# Reading a Charged Epitope: A Nanobody Against a P2X7-like Domain

## The chemical problem

The target is a P2X purinoceptor 7-like protein from a chordate, possibly a single domain of it. The site in question mixes helix and loop. Its helices present Arg22, Glu23, Met25, Cys28, Glu29 and Glu32, and its loops add residues such as Trp3, Thr5, Asn18, Asp38 and Asn96. Acids, a base and nonpolar side chains therefore crowd into one small patch. A charge on the binder can find a partner here or meet its own kind a few residues away, and any charge that is buried unpaired is costly. Which binder side chains suit such a surface?

The binder is a nanobody, which reaches its target mainly through three loops, CDR1, CDR2 and CDR3. Structures and binding changes alike are computed here; none has been measured. Residues are numbered sequentially along each chain as shown, not by an antibody scheme.

Target sequence: MDWCTCGNCVDHRKVKENVCCREQMRVCERREKEPGIDCITQHHGSPQVCLAVDVLETAYFAYRDHYGVTFGNDWKRYTAYRQFVRWCYEFLGKKNRVTLPSCTVAAIRNHFPSPDYTGFREADD

Starting nanobody: EVQLVESGGGLVQAGESLRLSCAASGSISGIVLMGWYRQPPGKQREGVAAINRRGGISYAESVKGRFAISKANAKNTVYLQMNSLRPEDTAVYYCKVSVKRYDYWGQGTQVTVSS

In silico complex, binder last:
Amino acid sequence: MDWCTCGNCVDHRKVKENVCCREQMRVCERREKEPGIDCITQHHGSPQVCLAVDVLETAYFAYRDHYGVTFGNDWKRYTAYRQFVRWCYEFLGKKNRVTLPSCTVAAIRNHFPSPDYTGFREADD
Amino acid sequence: EVQLVESGGGLVQAGESLRLSCAASGSISGIVLMGWYRQPPGKQREGVAAINRRGGISYAESVKGRFAISKANAKNTVYLQMNSLRPEDTAVYYCKVSVKRYDYWGQGTQVTVSS
């Protein structure tokens, strides 16, 4: 893929999710705090923030999405997307939206498989 | 190899304007991000503004509405117009150009805004 320079992007069903982490200033800032890595998914904090079930469960109870979210892996994906945005963008504001990088979305979806496509294409704070 | 030539820094009074420029040359096929970071005295380097290969622009919240990033693609040059400067904008400003998986940084340009 010519749009991927981090080495870990995939083509997702929604084209808007096909963004490289190296194109996003705030994601690059986070990556650069750990020298010697090419991709945000290689940062030691990425799995801790996005893939650790106990961290996601605690964060899920704090987010307003708890009510109405289906069981299975969908709430884990939803929560992981929000956790990533908070980890890189900190305080984004309610009117601001960001697209998650393809590599991060892929890592989350692979770790938490689901038969249904989760349509959370942009995460809010 | 990539060379970055930065210009435009200096000493100004609060409320004045400066324009930074950074021209990239050398092995620059595949630029994915061009932008400006700054390091205030005694603080960590922070992102100020960036423009990606798709034309998407990002600003730090502290500079939004006062700073404007642009680029001249034919010259591989990125500009930062800094208006309504404040003393808290005092920092060393670094140009960053990302080419494929490699990041290149300028040497830095001092911007000092006195009250």
């Amino acid at each position: 893929m010519d749009w991927c320079t981090c080495g870990n992007c995939v083509d997702h069903r929604k084209v808007k999710e096909n963004v490289c982490c190296r194109e996003q200033m705030r994601v690059c800032e986070r990556r650069e705090k750990e020298p010697g890595i090419d991709c945000i998914t290689q940062h030691h904090g990425s799995p801790q923030v996005c893939l650790a079930v106990d961290v996601l469960e605690t964060a899920y109870f704090a987010y307003r999405d708890h009510y109405g979210v289906t069981f299975g892996n969908d709430w884990k994906r939803y929560t992981a997307y929000r956790q990533f945005v908070r980890w890189c963008y900190e305080f984004l504001g309610k009117k601001n939206r960001v697209t998650l990088p393809s590599c991060t979305v892929a890592a989350i979806r692979n770790h938490f498989p689901s038969p249904d496509y989760t349509g959370f294409r942009e995460a809010d704070d | 190899e990539v060379q970055l030539v930065e210009s435009g820094g200096g000493l100004v009074q609060a409320g004045e304007s400066l324009r930074l420029s950074c021209a990239a040359s050398g092995s620059i096929s595949g630029i994915v991000l061009m932008g400006w970071y700054r390091q205030p005295p005694g603080k960590q380097r922070e992102g100020v503004a960036a423009i990606n290969r798709r034309g998407g622009i990002s600003y730090a919240e502290s500079v939004k509405g006062r700073f404007a990033i642009s680029k001249a693609n034919a010259k591989n040059t990125v500009y930062l117009q800094m208006n309504s400067l404040r003393p808290e904008d005092t920092a060393v400003y670094y140009c960053k150009v990302s080419v494929k998986r490699y990041d290149y940084w300028g040497q830095g340009t001092q911007v000092t805004v006195s009250s």

The model finds no settled way for this starting nanobody to sit on the target. Each candidate below is built on the best design so far and compared with it.

## Across the three loops

What happens when one residue changes in each loop: Ile28Thr in CDR1, Arg54Lys in CDR2 and Arg101Asn in CDR3?

Prediction: the trio is expected to hurt binding, so the starting design stays the best design so far. Neither version gives a trustworthy docked arrangement, so no contacts can explain the drop. By general chemistry, Arg54Lys keeps a positive charge while Arg101Asn removes one, but the three edits cannot be told apart.

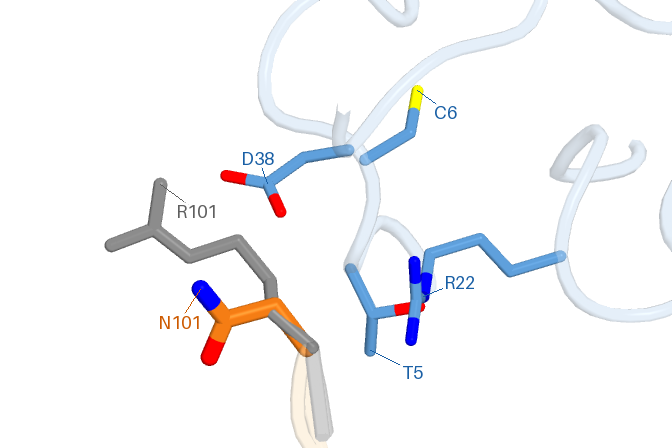
Close-up of Arg101Asn near target Thr5, Cys6, Arg22 and Asp38, with the old side chain in gray, the new one in orange and the target's residues in blue. In every panel, a dashed line is a polar contact in that particular model; the text counts only contacts that most of the models share.

What if two polar side chains are trimmed to serine, with Asn52Ser in CDR2 and Tyr102Ser in CDR3?

Prediction: this pair is much more likely to bind, by the model, and becomes the best design so far. A confident pose now appears. Ser52 sits against the target's Glu23, and Ser102 makes only slight contact with the target's Arg22. One inference is that smaller side chains let the loops come closer to the helix. The edits arrive together, so the credit stays shared.

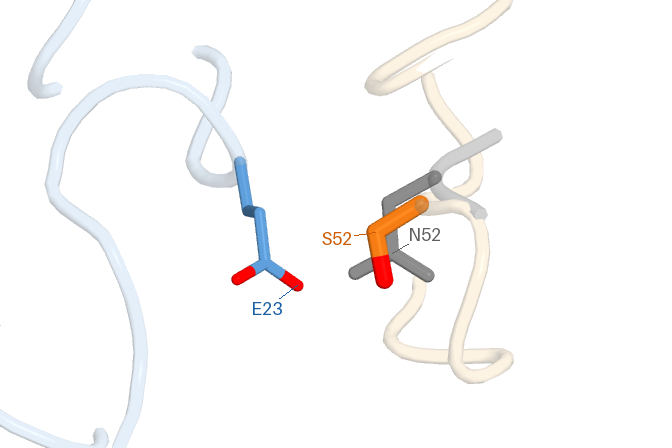
Close-up of Asn52Ser beside target Glu23.

Can the new pose absorb Val32His in CDR1, Arg54Leu in CDR2 and Arg101Asn in CDR3?

Prediction: the combination is strongly deleterious, by the model, and is not carried forward. In the best design so far, Val32 packs against target Glu23. Arg54 forms a salt bridge with that same glutamate and hydrogen-bonds to the backbone of target Asn18. Arg101 pairs with target Asp38, and its side chain also hydrogen-bonds to the backbones of Thr5 and Cys6. With the edits, the confident pose disappears. The likely reason is the loss of two positive charges that had acidic partners, though the edits are not separated.

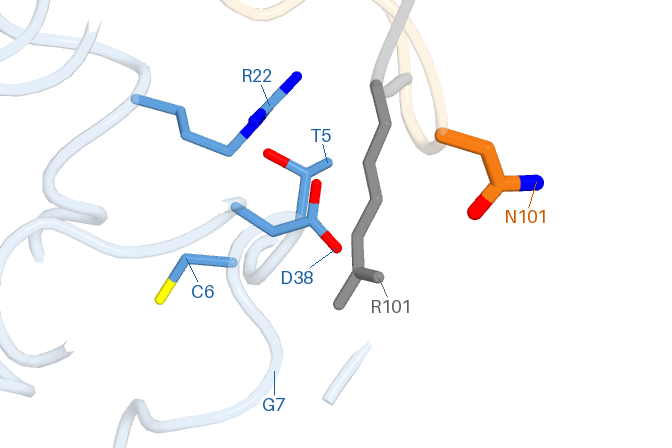
Close-up of Arg101Asn near target Thr5, Cys6, Gly7, Arg22 and Asp38.

## The CDR1 pair and position 96

How does the neighboring CDR1 pair respond to Val32Ile and Leu33Met, both swaps of one nonpolar side chain for another?

Prediction: a large loss is expected, and the best design so far is unchanged. Val32 and Leu33 both rest on target Glu23. After the edits, Ile32 lies against Thr5 and Arg22 instead, while Met33 touches Glu23 and Met25. Contacts shift rather than vanish, so they do not account for the size of the drop, nor do they show which edit matters more.

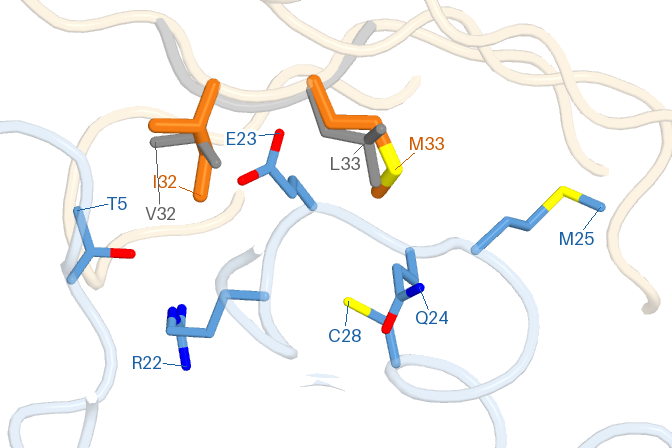
Close-up of Leu33Met and Val32Ile near target Thr5, Arg22, Glu23, Gln24, Met25 and Cys28.

At the start of CDR3, can Lys96Asn keep polarity while giving up charge?

Prediction: this single edit is predicted to be severely deleterious and is dropped. Lys96 makes a salt bridge with target Glu32, whereas the asparagine version has no dependable pose. Asparagine is neutral, so it cannot replace that ionic pairing, which is the probable cause.

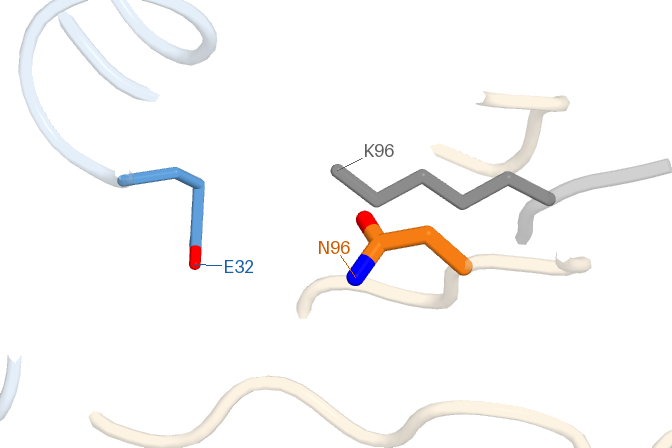
Close-up of Lys96Asn beside target Glu32.

Returning to CDR1, what does Val32Ala do on its own?

Prediction: it is expected to hurt, though less drastically than the previous edit, and valine stays. Ala32 moves from Glu23 to Thr5 and Arg22 on the target. Elsewhere, Arg101 loses its hydrogen bonds to Thr5, Cys6 and Arg22, and Lys96 comes near the like-charged Arg31 of the target. A new salt bridge between the binder's Asp103 and target Arg22 does not make up for this. Alanine offers less nonpolar surface than valine, which may contribute.

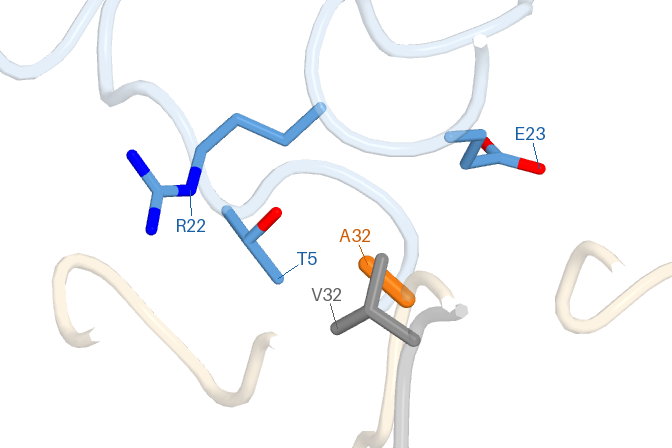
Close-up of Val32Ala near target Thr5, Arg22 and Glu23.

## The outer reaches of CDR2 and CDR3

What follows from Arg53Lys in CDR2 combined with Ser102Trp in CDR3?

Prediction: the pair is much less likely to bind, by the model, and is set aside. Arg53 had only light contact with the target's Asp2 and Trp3, and Lys53 holds no steady contact at all. Trp102 still only grazes Arg22, as Ser102 did. Around it, Arg101 loses its packing on Arg22 and its hydrogen bonds to the Thr5 and Cys6 backbones, while Lys96 nears Arg31. Tryptophan's bulk may disturb CDR3, but the two edits are not tested apart.

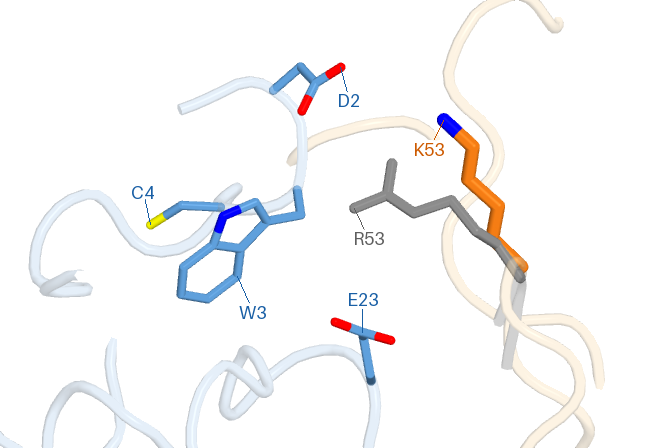
Close-up of Arg53Lys near target Asp2, Trp3, Cys4 and Glu23.

Could histidine stand in for arginine, with Arg54His in CDR2 and Arg101His in CDR3, alongside Lys100Gln?

Prediction: the three edits together are predicted to be highly deleterious, and the best design so far holds its place. Arg54 had paired with target Glu23 and Arg101 with target Asp38, while Lys100 had made only minor contact with Thr5 and Arg22. No confident arrangement survives. Histidine is mostly uncharged at neutral pH, so weakened pairing with the two acids is a reasonable inference, with the individual shares unknown.

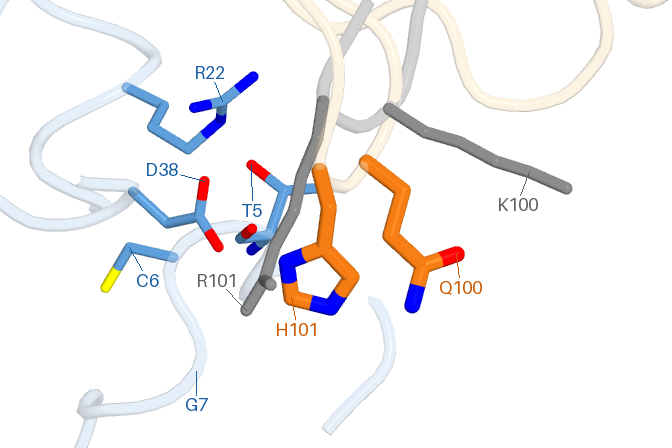
Close-up of Arg101His and Lys100Gln near target Thr5, Cys6, Gly7, Arg22 and Asp38.

## The CDR2 face beside Met25

Does this face have room for aromatic rings, through Ala50Phe and Arg53Phe in CDR2?

Prediction: a steep loss is expected, and neither edit is kept. Ala50 packs on target Met25, while Arg53 only brushes Asp2 and Trp3. With both phenylalanines in place, the model no longer settles on a pose. Phenylalanine is far larger than alanine, so crowding at position 50 is a plausible reason, although Arg53Phe could share the blame.

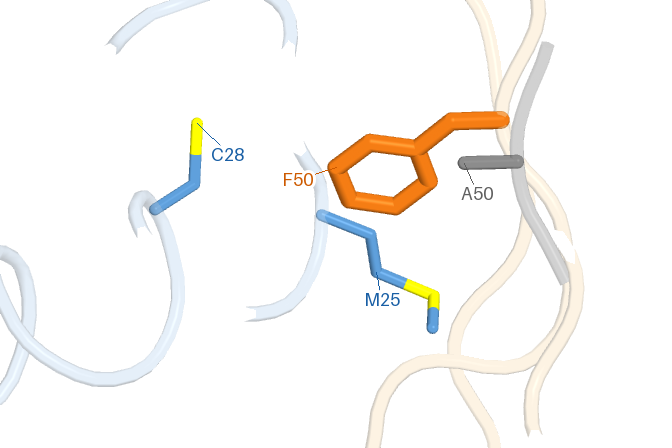
Close-up of Ala50Phe near target Met25 and Cys28.

What if CDR1 gains a charge through Val32Lys, while CDR2 takes the milder edits Arg53Lys and Ser58Thr?

Prediction: this candidate is strongly disfavored by the model and goes no further. Val32 had rested on target Glu23 and Ser58 on target Met25, and both contacts go when the pose is lost. Lysine replaces a compact nonpolar side chain with a long charged one, which may spoil the packing at position 32. The two CDR2 edits remain possible contributors.

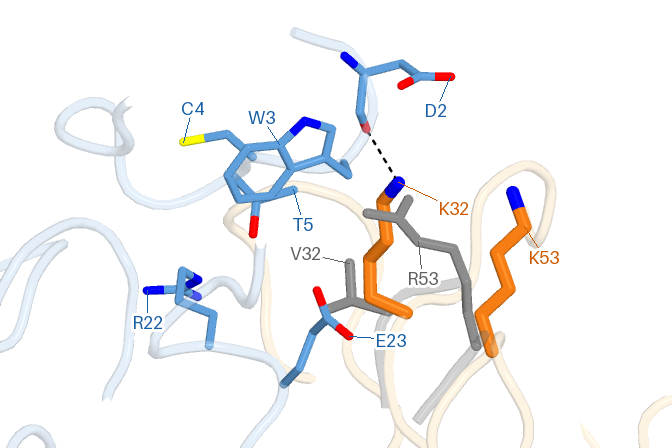
Close-up of Val32Lys and Arg53Lys near target Asp2, Trp3, Cys4, Thr5, Arg22 and Glu23.

How much do small changes of shape and polarity count in Leu33Ile, in CDR1, and Ser52Ala, in CDR2?

Prediction: together they are expected to hurt binding greatly, so Leu33 and Ser52 remain. Both original side chains pack against target Glu23, and with the edits there is no reliable pose to compare. Alanine lacks serine's hydroxyl and so loses its polarity beside a charged residue. That may matter, but the contacts do not explain so large an effect from such modest edits.

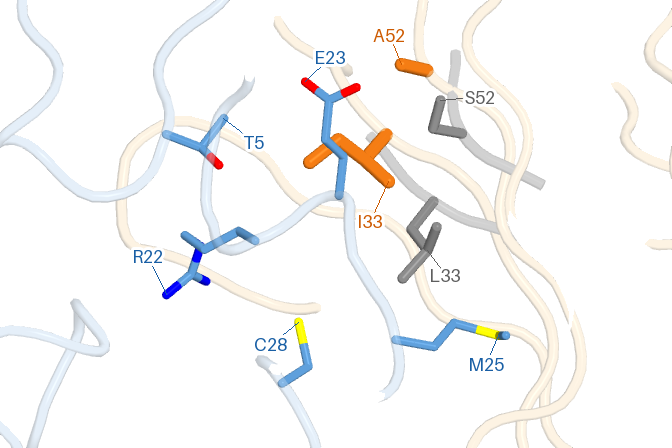
Close-up of Leu33Ile and Ser52Ala near target Thr5, Arg22, Glu23, Met25 and Cys28.

## Charges in CDR3

What does Arg101Asn do when nothing else changes?

Prediction: alone, it is predicted to be profoundly deleterious, and Arg101 is retained. This arginine forms a salt bridge with target Asp38, packs on Arg22 and Asp38, and hydrogen-bonds through its side chain to the backbones of Thr5 and Cys6. Its own backbone also hydrogen-bonds to Arg22. Asparagine is shorter and neutral, so it cannot supply the same ionic pairing. Here the loss belongs to this one edit.

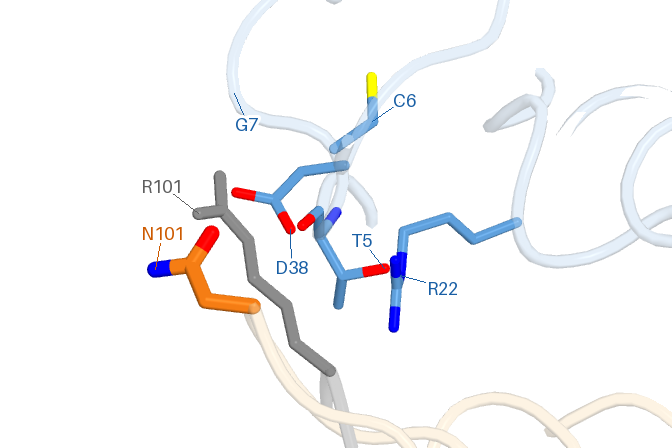
Close-up of Arg101Asn near target Thr5, Cys6, Gly7, Arg22 and Asp38.

Would the small hydroxyl of serine serve at the other basic position, in Lys96Ser?

Prediction: it is much less likely to bind, by the model, and Lys96 stays. The salt bridge to target Glu32 is lost along with the pose. Like asparagine at this position, serine is polar but uncharged, which again points to the positive charge as the feature that counts.

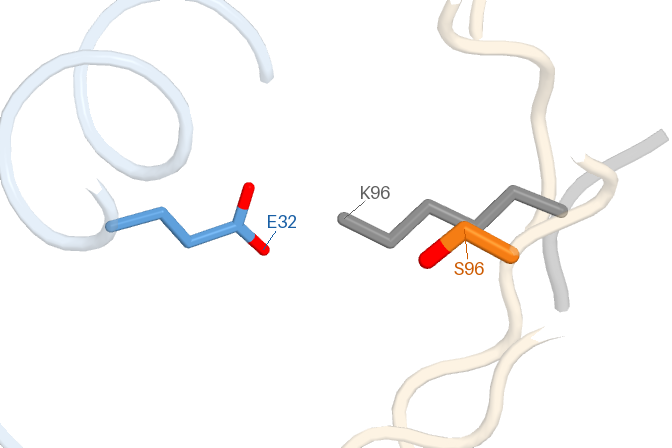
Close-up of Lys96Ser beside target Glu32.

## Glu23 and Asp38 of the target

Can CDR2 hold Glu23 more tightly with Ser52Asn and Arg53His?

Prediction: the pair is expected to do serious harm and is not adopted, even though local contacts increase. Asn52 hydrogen-bonds through its side chain to the backbone of target Glu23 and packs there, and His53 now packs on Glu23 too. Meanwhile Val32 loses its packing on Glu23, Arg101 loses its packing on Arg22, and Lys96 approaches the like-charged Arg31. These losses may outweigh the gains, but the contacts do not settle it.

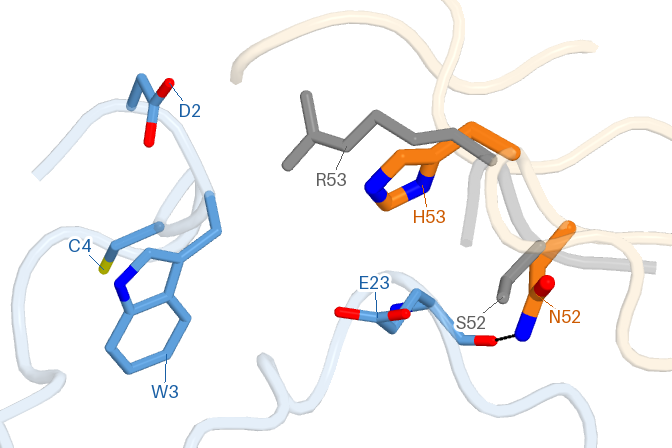
Close-up of Arg53His and Ser52Asn near target Asp2, Trp3, Cys4 and Glu23.

What if polarity is reversed at two places, with Leu33Thr in CDR1 and Arg101Ile in CDR3?

Prediction: this is another heavily deleterious candidate, by the model, and both original residues are kept. Leu33 had packed on target Glu23, and Arg101 had paired with Asp38. Isoleucine carries no charge to answer that aspartate, in line with the harm seen from Arg101Asn alone. Any part played by Leu33Thr stays hidden.

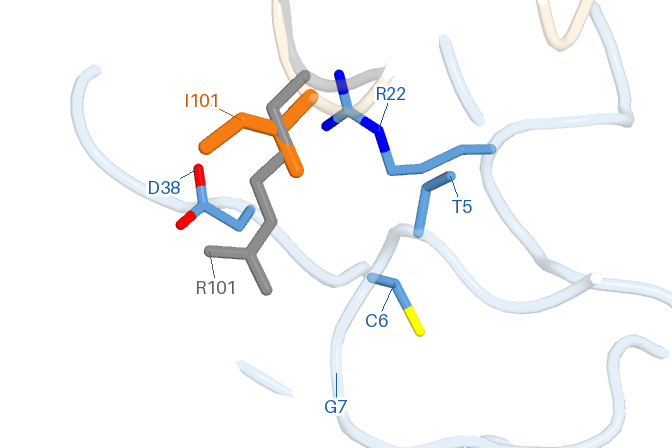
Close-up of Arg101Ile near target Thr5, Cys6, Gly7, Arg22 and Asp38.

## CDR3 beside Glu32 and the rim of CDR2

How do three edits fare together: Val32Ile in CDR1, with Lys100Met and Asp103Asn in CDR3?

Prediction: the trio is expected to help and becomes the best design so far. Asp103 had sat near the target's Glu32, acid beside acid, whereas Asn103 hydrogen-bonds to it. Met100 gains a backbone hydrogen bond to target Arg22, and Ile32 packs on Thr5 and Arg22. Arg101 gives up its hydrogen bonds to the Thr5 and Cys6 backbones, so the improvement comes at a price. Removing the repulsion at position 103 is a likely contributor, but the edits are not isolated.

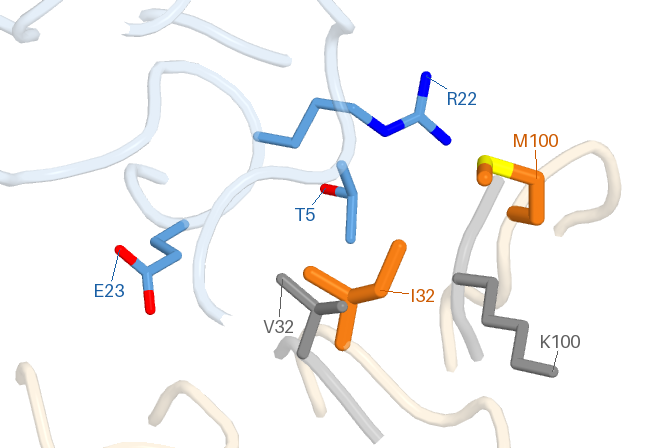
Close-up of Val32Ile and Lys100Met near target Thr5, Arg22 and Glu23.

What does a side chain add where CDR2 had none, in Gly56Val?

Prediction: this single edit is predicted to be beneficial and is carried forward. Gly56 made no steady contact, while Val56 packs on target Glu23. Arg54 also packs on that glutamate, and Ser58 gains a side-chain hydrogen bond to the backbone of Met25. The added nonpolar surface probably helps to fill this edge of the interface.

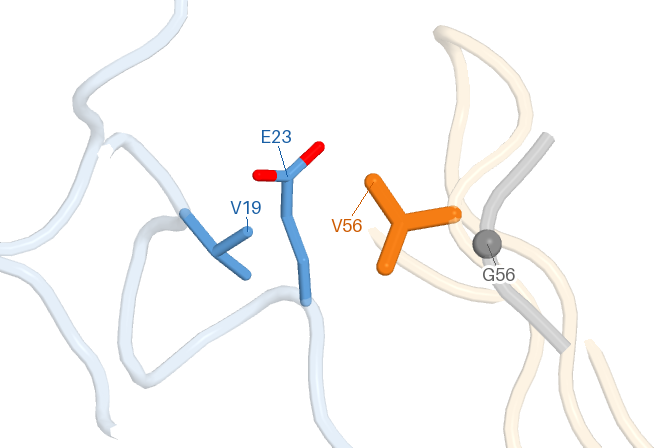
Close-up of Gly56Val near target Val19 and Glu23.

## The assembled interface

The overall best is this last candidate, which carries Val32Ile, Asn52Ser, Gly56Val, Lys100Met, Tyr102Ser and Asp103Asn. It is predicted to bind far better than the starting nanobody, and its modelled pose is confident.

Final nanobody: EVQLVESGGGLVQAGESLRLSCAASGSISGIILMGWYRQPPGKQREGVAAISRRGVISYAESVKGRFAISKANAKNTVYLQMNSLRPEDTAVYYCKVSVMRSNYWGQGTQVTVSS

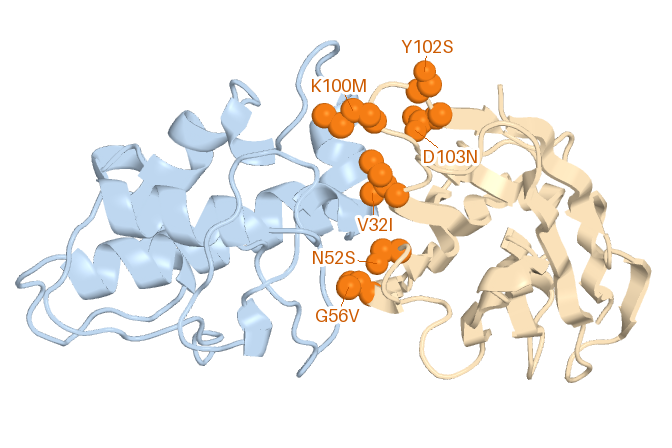
The whole final complex, with the target in pale blue, the binder in pale orange and the side chains that differ from the start shown as orange spheres.

## What this target wants from a binder

The predictions favor positive charge where the target is acidic. Arg101 answers Asp38, and Lys96 answers Glu32. Single edits support both: Asn at 101, and Asn or Ser at 96, are all expected to be very costly. Arg54, paired with Glu23, looks important too, but it was only ever changed alongside other residues, so its own weight is uncertain.

Around Glu23, the predictions favor compact side chains. Ser52 belongs to the best design, while Asn and Ala there fared badly in mixed company. Val56 is the clearest gain, since it was tested alone. Position 33 holds leucine; Met, Ile and Thr all appeared in losing combinations, so leucine is the safer choice rather than a proven need. Position 32 seems to want a nonpolar side chain larger than alanine. Isoleucine succeeded there with Met100 and Asn103 but failed beside Met33, so its value depends on its surroundings.

Beside Met25, small Ala50 and Ser58 fit the modelled interface, and a bulky ring at 50 is a risk. At 103, neutral asparagine suits Glu32 better on paper than an acid does, though that edit was never tested by itself.

What to avoid, then, is removing a paired positive charge, placing an acid next to Glu32, or bringing lysine close to the target's Arg31. It is also unwise to judge a candidate by one new contact, because several gained contacts locally and were still predicted to bind worse.